# Changing a nanobody against LytR

The target is the sensory transduction protein LytR from Bacteroides ovatus.

Target sequence: MTTAPKLEQLLEYLGGAVPTPHYRERFLVSRKDEYITIEVQNVCFIHSQQNITRLYLTDGTSATIPYTLDQLEKEMNPASFFRANRQHMIQVRHIKKVSNWFNYKLKVEMNGYPQEEILISREKAATFKKWLDK

Starting nanobody, numbered sequentially along the chain: DVQLVESGGGLVQPGGSLRLSCAASGDLFGIVAIGWYRQAPGKQRELVATIIYGIRKLYADSVKGRFTISRDNAKNTVYLQMNSLRPEDTAVYYCNALKATPGGNEDDYWGQGTLVTVSS

Co-folded model of the target and the binder:
Amino acid sequence: MTTAPKLEQLLEYLGGAVPTPHYRERFLVSRKDEYITIEVQNVCFIHSQQNITRLYLTDGTSATIPYTLDQLEKEMNPASFFRANRQHMIQVRHIKKVSNWFNYKLKVEMNGYPQEEILISREKAATFKKWLDK
Amino acid sequence: DVQLVESGGGLVQPGGSLRLSCAASGDLFGIVAIGWYRQAPGKQRELVATIIYGIRKLYADSVKGRFTISRDNAKNTVYLQMNSLRPEDTAVYYCNALKATPGGNEDDYWGQGTLVTVSS
Repeated sequence: MTTAPKLEQLLEYLGGAVPTPHYRERFLVSRKDEYITIEVQNVCFIHSQQNITRLYLTDGTSATIPYTLDQLEKEMNPASFFRANRQHMIQVRHIKKVSNWFNYKLKVEMNGYPQEEILISREKAATFKKWLDK
Repeated sequence: DVQLVESGGGLVQPGGSLRLSCAASGDLFGIVAIGWYRQAPGKQRELVATIIYGIRKLYADSVKGRFTISRDNAKNTVYLQMNSLRPEDTAVYYCNALKATPGGNEDDYWGQGTLVTVSS
């Protein structure tokens, strides 16, 4: 049974609206005669070329989406997704391995996509390694 | 199973205008992006403008403010209005459609290209 002093005290303690993070859970995409949803856990990585953004999925398929990587960086859970470079955003659960690369860069291989070259710059390498070690 | 036919190219003086048309036919359901690329002699093909999911119009920086992409859904036609043309806009312009497939991949379809020459 809540009294007026308790409720008033709670409202004053909060001091105003505290935003609750809510990350994107899925994407709506087109397939030939239908629309389907893609759950974000099934996104291996996201690639932008000439500012056209594609999801690359764990089943080996891909889909174009109408969002930019900059928009997605605000919407995707940062515990799971990392902006690797201007063209790539990757999901930690689908990283196969990380290797040293030329010029102090790191190369990230994603499960099922050995041909995709995903590089982490020298400047971001320490942040990326710290992000992985959580 | 998508056919794209470009028209409207030609020779124009600097500062002039042209309107390109791309008529799409065949199985058009599942097109997620449709627009224009160009390739100048000795250069790689580059994106000019595209419409993604009918929601986002995307332009190359080099053409922003001068070119306008639009779509007439009743005619299945995409237009590129090119204003304030410059000699560096000289290229073969290609219509491109990106179509989702049942297997979860996307296929590119290309038109034959239409030549735009900007020269005095």

All structures and binding changes described here are computed predictions, not experimental observations.

## D108E

Problem: Does D108E improve predicted binding to the target?

Solution: No, it makes predicted binding worse. The binder's Asp108, in CDR3, has no lasting contact with the target, and the longer glutamate variant cannot be placed reliably, so contacts do not explain the loss. The starting design remains the current lead.

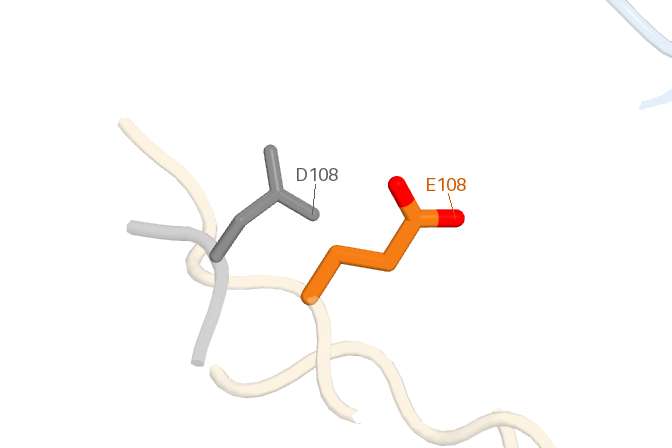
D108E, with the old side chain gray and the new one orange; target residues, blue in close-ups, are too distant to appear here. Only one of the repeated predictions is pictured each time, with dashes for its possible hydrogen bonds; a bond that most other predictions lack is treated as absent in the text.

## L58S

Problem: Up, down or flat: how does the L58S variant affect modelled binding?

Solution: Up, and it becomes the current lead. In CDR2, Leu58 rests against target Asn51 and Ile52, whereas serine only grazes Asn51. A smaller side chain may fit more comfortably beside this polar target loop.

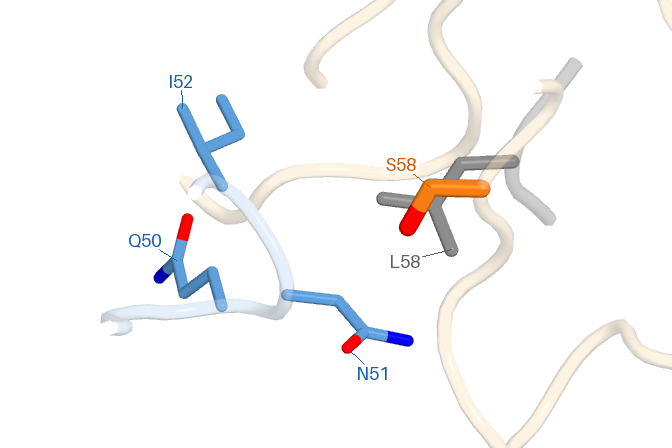
L58S beside target Gln50, Asn51 and Ile52.

## R56K

Problem: What effect does R56K have on predicted affinity?

Solution: Predicted affinity decreases sharply, so Arg56 stays. This CDR2 arginine hydrogen-bonds to the backbone of target Asn51, while lysine lies against target Pro66 instead. Both are positive, which suggests that arginine's reach and hydrogen-bonding geometry matter beyond its charge.

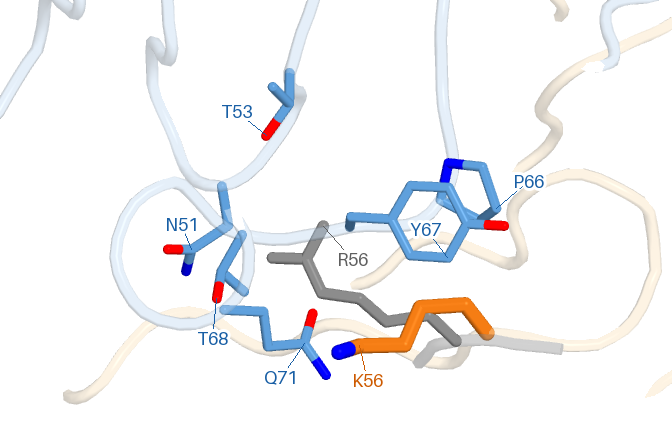
R56K with target residues including Asn51 and Pro66.

## S58Y

Problem: Would S58Y be expected to mature affinity?

Solution: No, it severely erodes predicted affinity, and the current lead keeps serine. Tyrosine presses against target Asn51, which Ser58 only brushes. Binder Ile52 also gains contact with target Ile52, and binder Arg56 with target Pro66. Despite the added contact, the ring is probably too bulky for this CDR2 site.

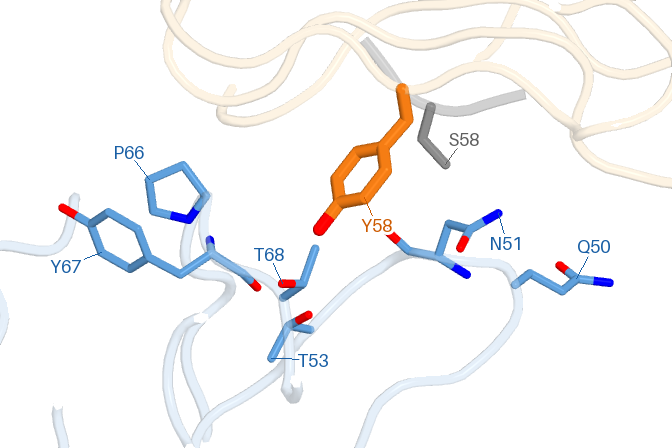
S58Y with target residues including Gln50, Asn51 and Pro66.

## A100S and P102D

Problem: Are A100S and P102D together bad news for predicted binding?

Solution: No, good news: predicted binding rises, and both CDR3 changes join the current lead. Ala100 bonds through its backbone to that of target Lys32. Serine adds a hydroxyl, nestles against target Ser30, and hydrogen-bonds to its side chain and to the backbones of Ser30 and Lys32.

Pro102 leans on target Lys32, while aspartate only skims Arg31 and Lys32. Binder Tyr53 and Arg56 gain contact with target Ser30 and Pro66, respectively. The new hydrogen bonds may help, but neither change is tested alone.

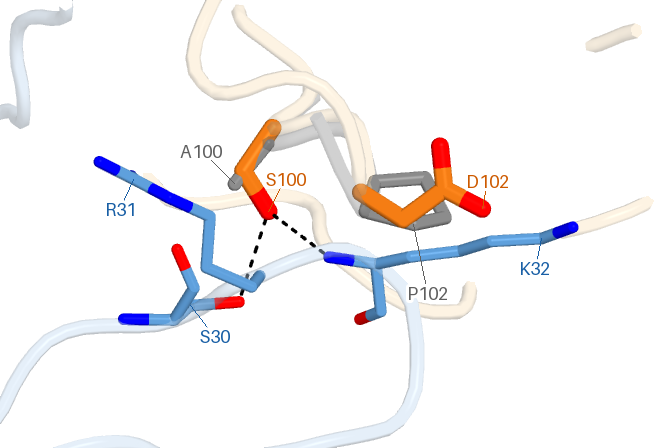
A100S and P102D beside target Ser30, Arg31 and Lys32.

## Y53I and E106Q

Problem: If Y53I and E106Q were adopted, would they be worth keeping for predicted binding?

Solution: No, predicted binding declines steeply, and both are dropped. Tyr53 in CDR2 hydrogen-bonds to the backbones of target Ser30 and Thr64 and lies against Ile65 and Pro66. Glu106 in CDR3 forms a salt bridge with target Arg54 and hydrogen-bonds to Thr64. Isoleucine lacks the ring and hydroxyl, and glutamine the charge. Either loss could matter, but the variant has no dependable modelled position.

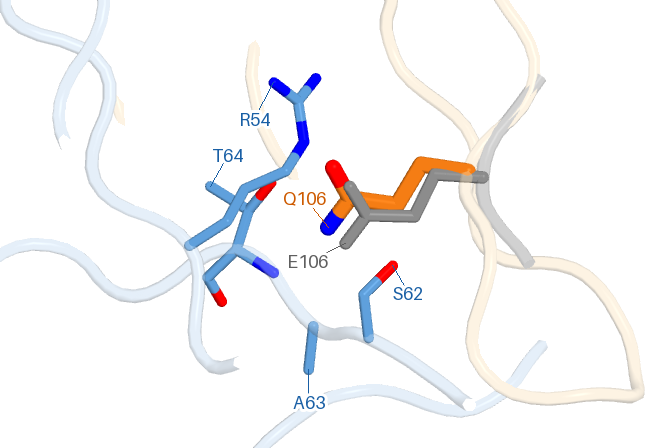
E106Q near target Arg54 and Thr64, with the variant overlaid on the earlier design's pose.

## E106A

Problem: Does E106A improve computed binding?

Solution: No, computed binding is much worse, so Glu106 stays. Alanine gives up the salt bridge to target Arg54, the hydrogen bonds to Thr64 and the packing against Ala63. Binder Gly30, Leu47 and Gly104 also lose backbone hydrogen bonds, suggesting that the glutamate anchors the wider interface.

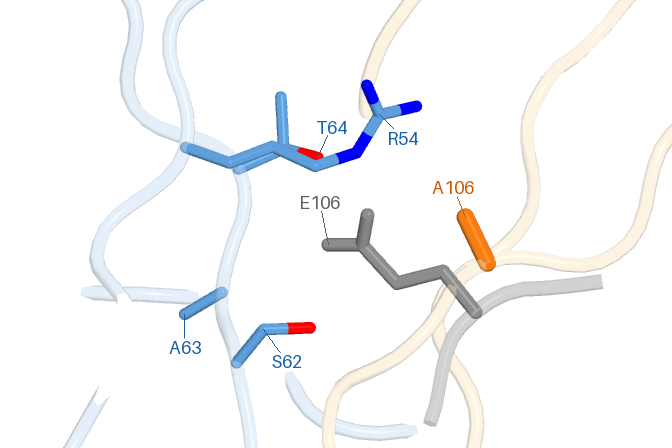
E106A with target Arg54, Ser62, Ala63 and Thr64.

## V32N

Problem: Up, down or flat: where does V32N send predicted binding?

Solution: Far down, and the current lead is unchanged. Val32 in CDR1 sits against target Thr64. Asparagine instead hydrogen-bonds to target Ser30, while binder Ser100 loses its packing and side-chain bond there. The new amide may compete for a partner that is already well served.

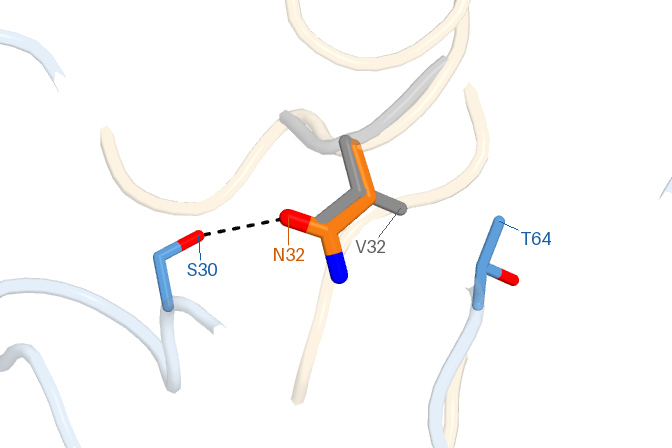
V32N near target Ser30 and Thr64, with the old binder overlaid on the new pose.

## G104Y

Problem: Would G104Y count as a predicted affinity-maturing change?

Solution: No, it greatly erodes predicted affinity and is discarded. Gly104 in CDR3 makes a backbone-to-backbone hydrogen bond with Ser62, in a target strand. Tyrosine loses this bond and only brushes Thr61 and Ser62. Glycine's small size and flexibility probably allow the close approach.

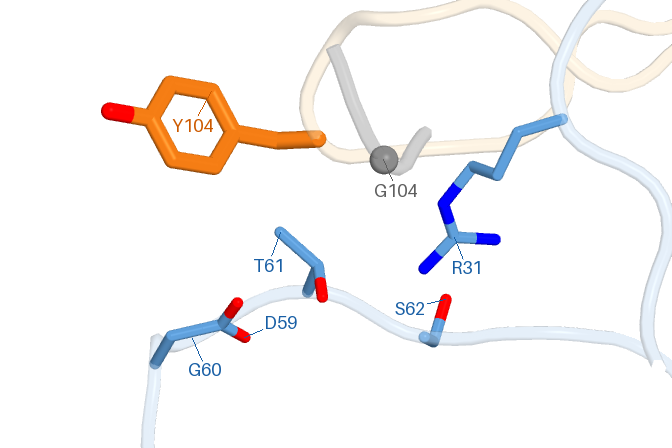
G104Y with target residues including Arg31, Thr61 and Ser62.

## S100H

Problem: Is S100H bad news for modelled binding?

Solution: Yes, modelled binding suffers badly, so Ser100 stays. Histidine rests on target Arg31 but loses serine's hydrogen bonds to target Ser30 and Lys32, and binder Tyr53 loses its bond to Ser30. A new salt bridge from binder Asp102 to target Lys32 does not compensate. The ring seems too large for this CDR3 site.

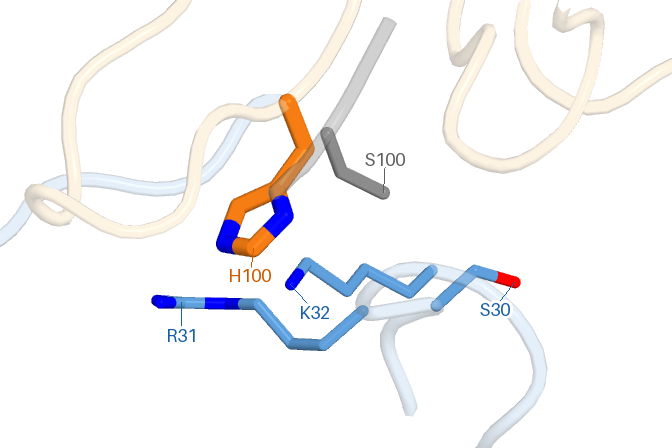
S100H beside target Ser30, Arg31 and Lys32.

## G30W

Problem: Would G30W be worth keeping for predicted binding?

Solution: No, predicted binding declines sharply, and glycine is retained. Gly30 in CDR1 pairs its backbone with that of target Lys32. Tryptophan still bonds to that backbone and spreads across target Lys32 through Tyr35, while binder Asp102 gains a salt bridge to Lys32. However, binder Phe29 loses contact with target Asp33, and binder Val32 with target Thr64, so the bulk may unseat CDR1.

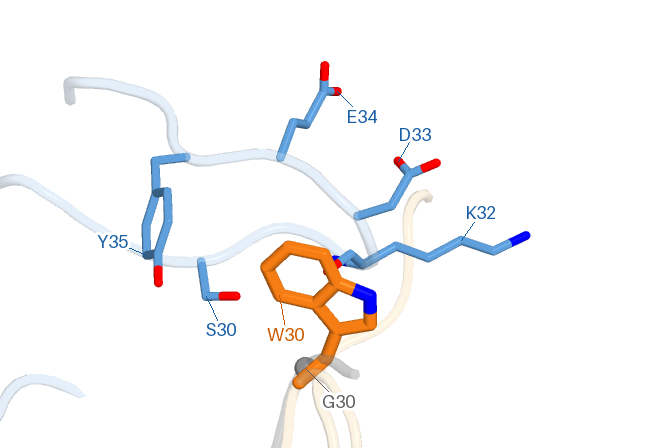
G30W with target Ser30 and Lys32 through Tyr35.

## S58V

Problem: Does S58V improve predicted binding?

Solution: Yes, and this variant becomes the current lead. Serine grazes target Asn51, and valine grazes both Gln50 and Asn51. Binder Ile52 gains contact with target Ile52, although binder Leu47 loses its bond to target Gln50, and binder Val32 and Tyr53 stop packing against target Thr64. These mixed contacts give no clear explanation, but valine and serine both outdo leucine and tyrosine, suggesting that compactness matters here.

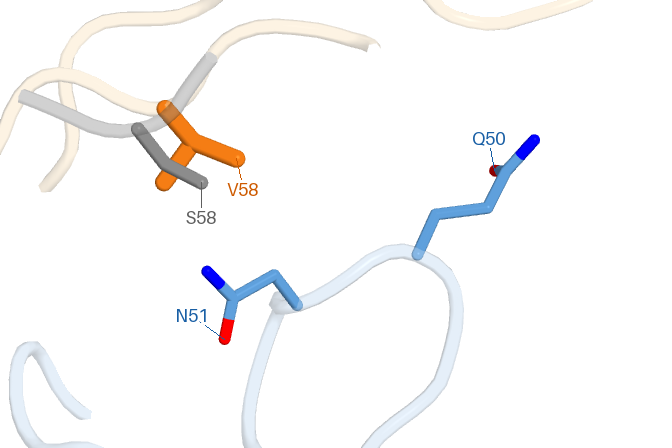
S58V beside target Gln50 and Asn51.

## R56G and E106Y

Problem: How do R56G and E106Y together affect computed affinity?

Solution: Computed affinity decreases greatly, and neither is kept. Glycine removes the binder side chain that bonds to target Asn51 and rests on Pro66, while tyrosine cannot replace glutamate's salt bridge to target Arg54. Both losses plausibly hurt, though the variant's placement is too uncertain to reveal new contacts.

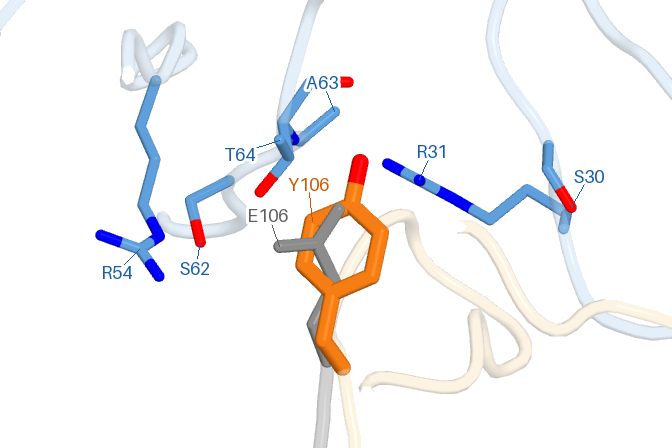
E106Y near target Arg54 and Thr64, with the variant overlaid on the earlier design's pose.

## I55V and D102E

Problem: Would I55V with D102E be expected to mature affinity?

Solution: No, predicted affinity stays about flat, and the current lead stands. In CDR2, valine settles against target Pro66, which Ile55 only skims. In CDR3, glutamate makes lighter contact with target Lys32 than Asp102 does. These conservative changes may each matter little, or may cancel.

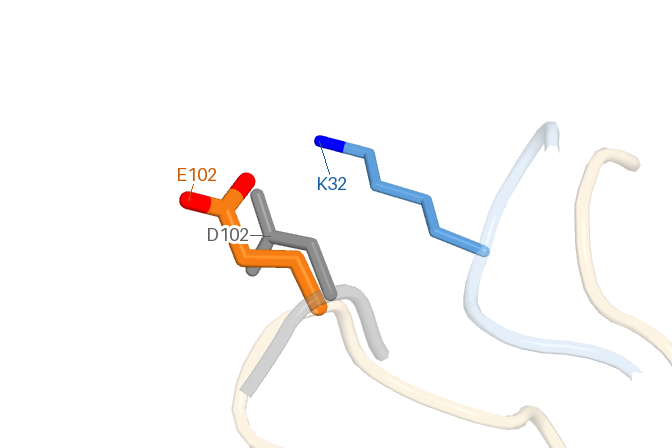
D102E beside target Lys32.

## N105S

Problem: Is N105S bad news for predicted binding?

Solution: No, it is roughly neutral news, and the change is not adopted. Asn105 in CDR3 only brushes target Thr61 and Ser62, and the shorter serine holds no consistent contact. There is apparently little to lose.

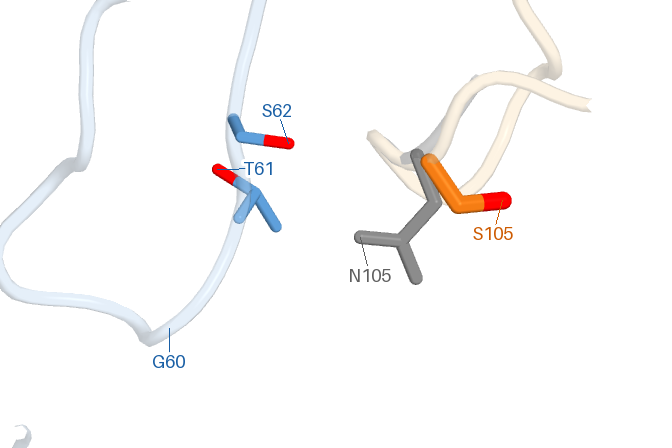
N105S with target Gly60, Thr61 and Ser62.

## L58V, A100S and P102D together

The best design overall carries these three changes. It is predicted to bind far better than the starting nanobody, with a confidently modelled interface.

Final sequence: DVQLVESGGGLVQPGGSLRLSCAASGDLFGIVAIGWYRQAPGKQRELVATIIYGIRKVYADSVKGRFTISRDNAKNTVYLQMNSLRPEDTAVYYCNALKSTDGGNEDDYWGQGTLVTVSS

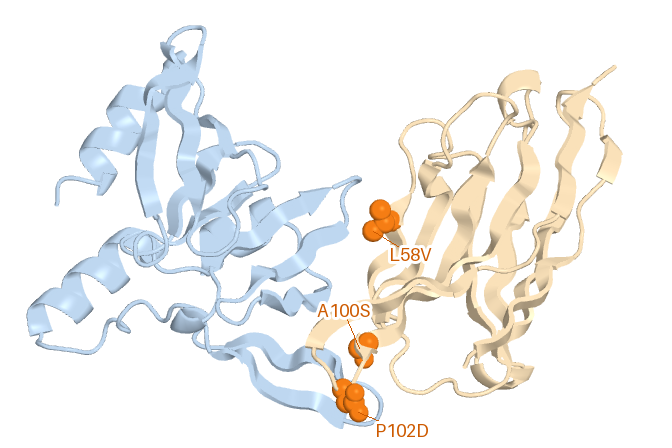
The final complex, with the target pale blue, the binder pale orange and the side chains changed from the start as orange spheres.

## What LytR wants from a binder

The predictions favor well-placed polar contacts, many to the target's backbone. Binder position 106 calls for glutamate to engage target Arg54 and Thr64, and position 56 for arginine to reach target Asn51. A small hydroxyl-bearing residue at 100, introduced alongside Asp102, suits target Ser30 and Lys32. Binder Tyr53 spans target Ser30 and Pro66, though it is never changed alone.

Around these contacts, the predictions favor compact binder residues: valine at 32 and 58, and glycine at 30 and 104. They argue against an amide at 32, lysine at 56, removing the acidic side chain at 106, and placing bulky rings at 30, 58, 100 or 104, even where a ring adds contact.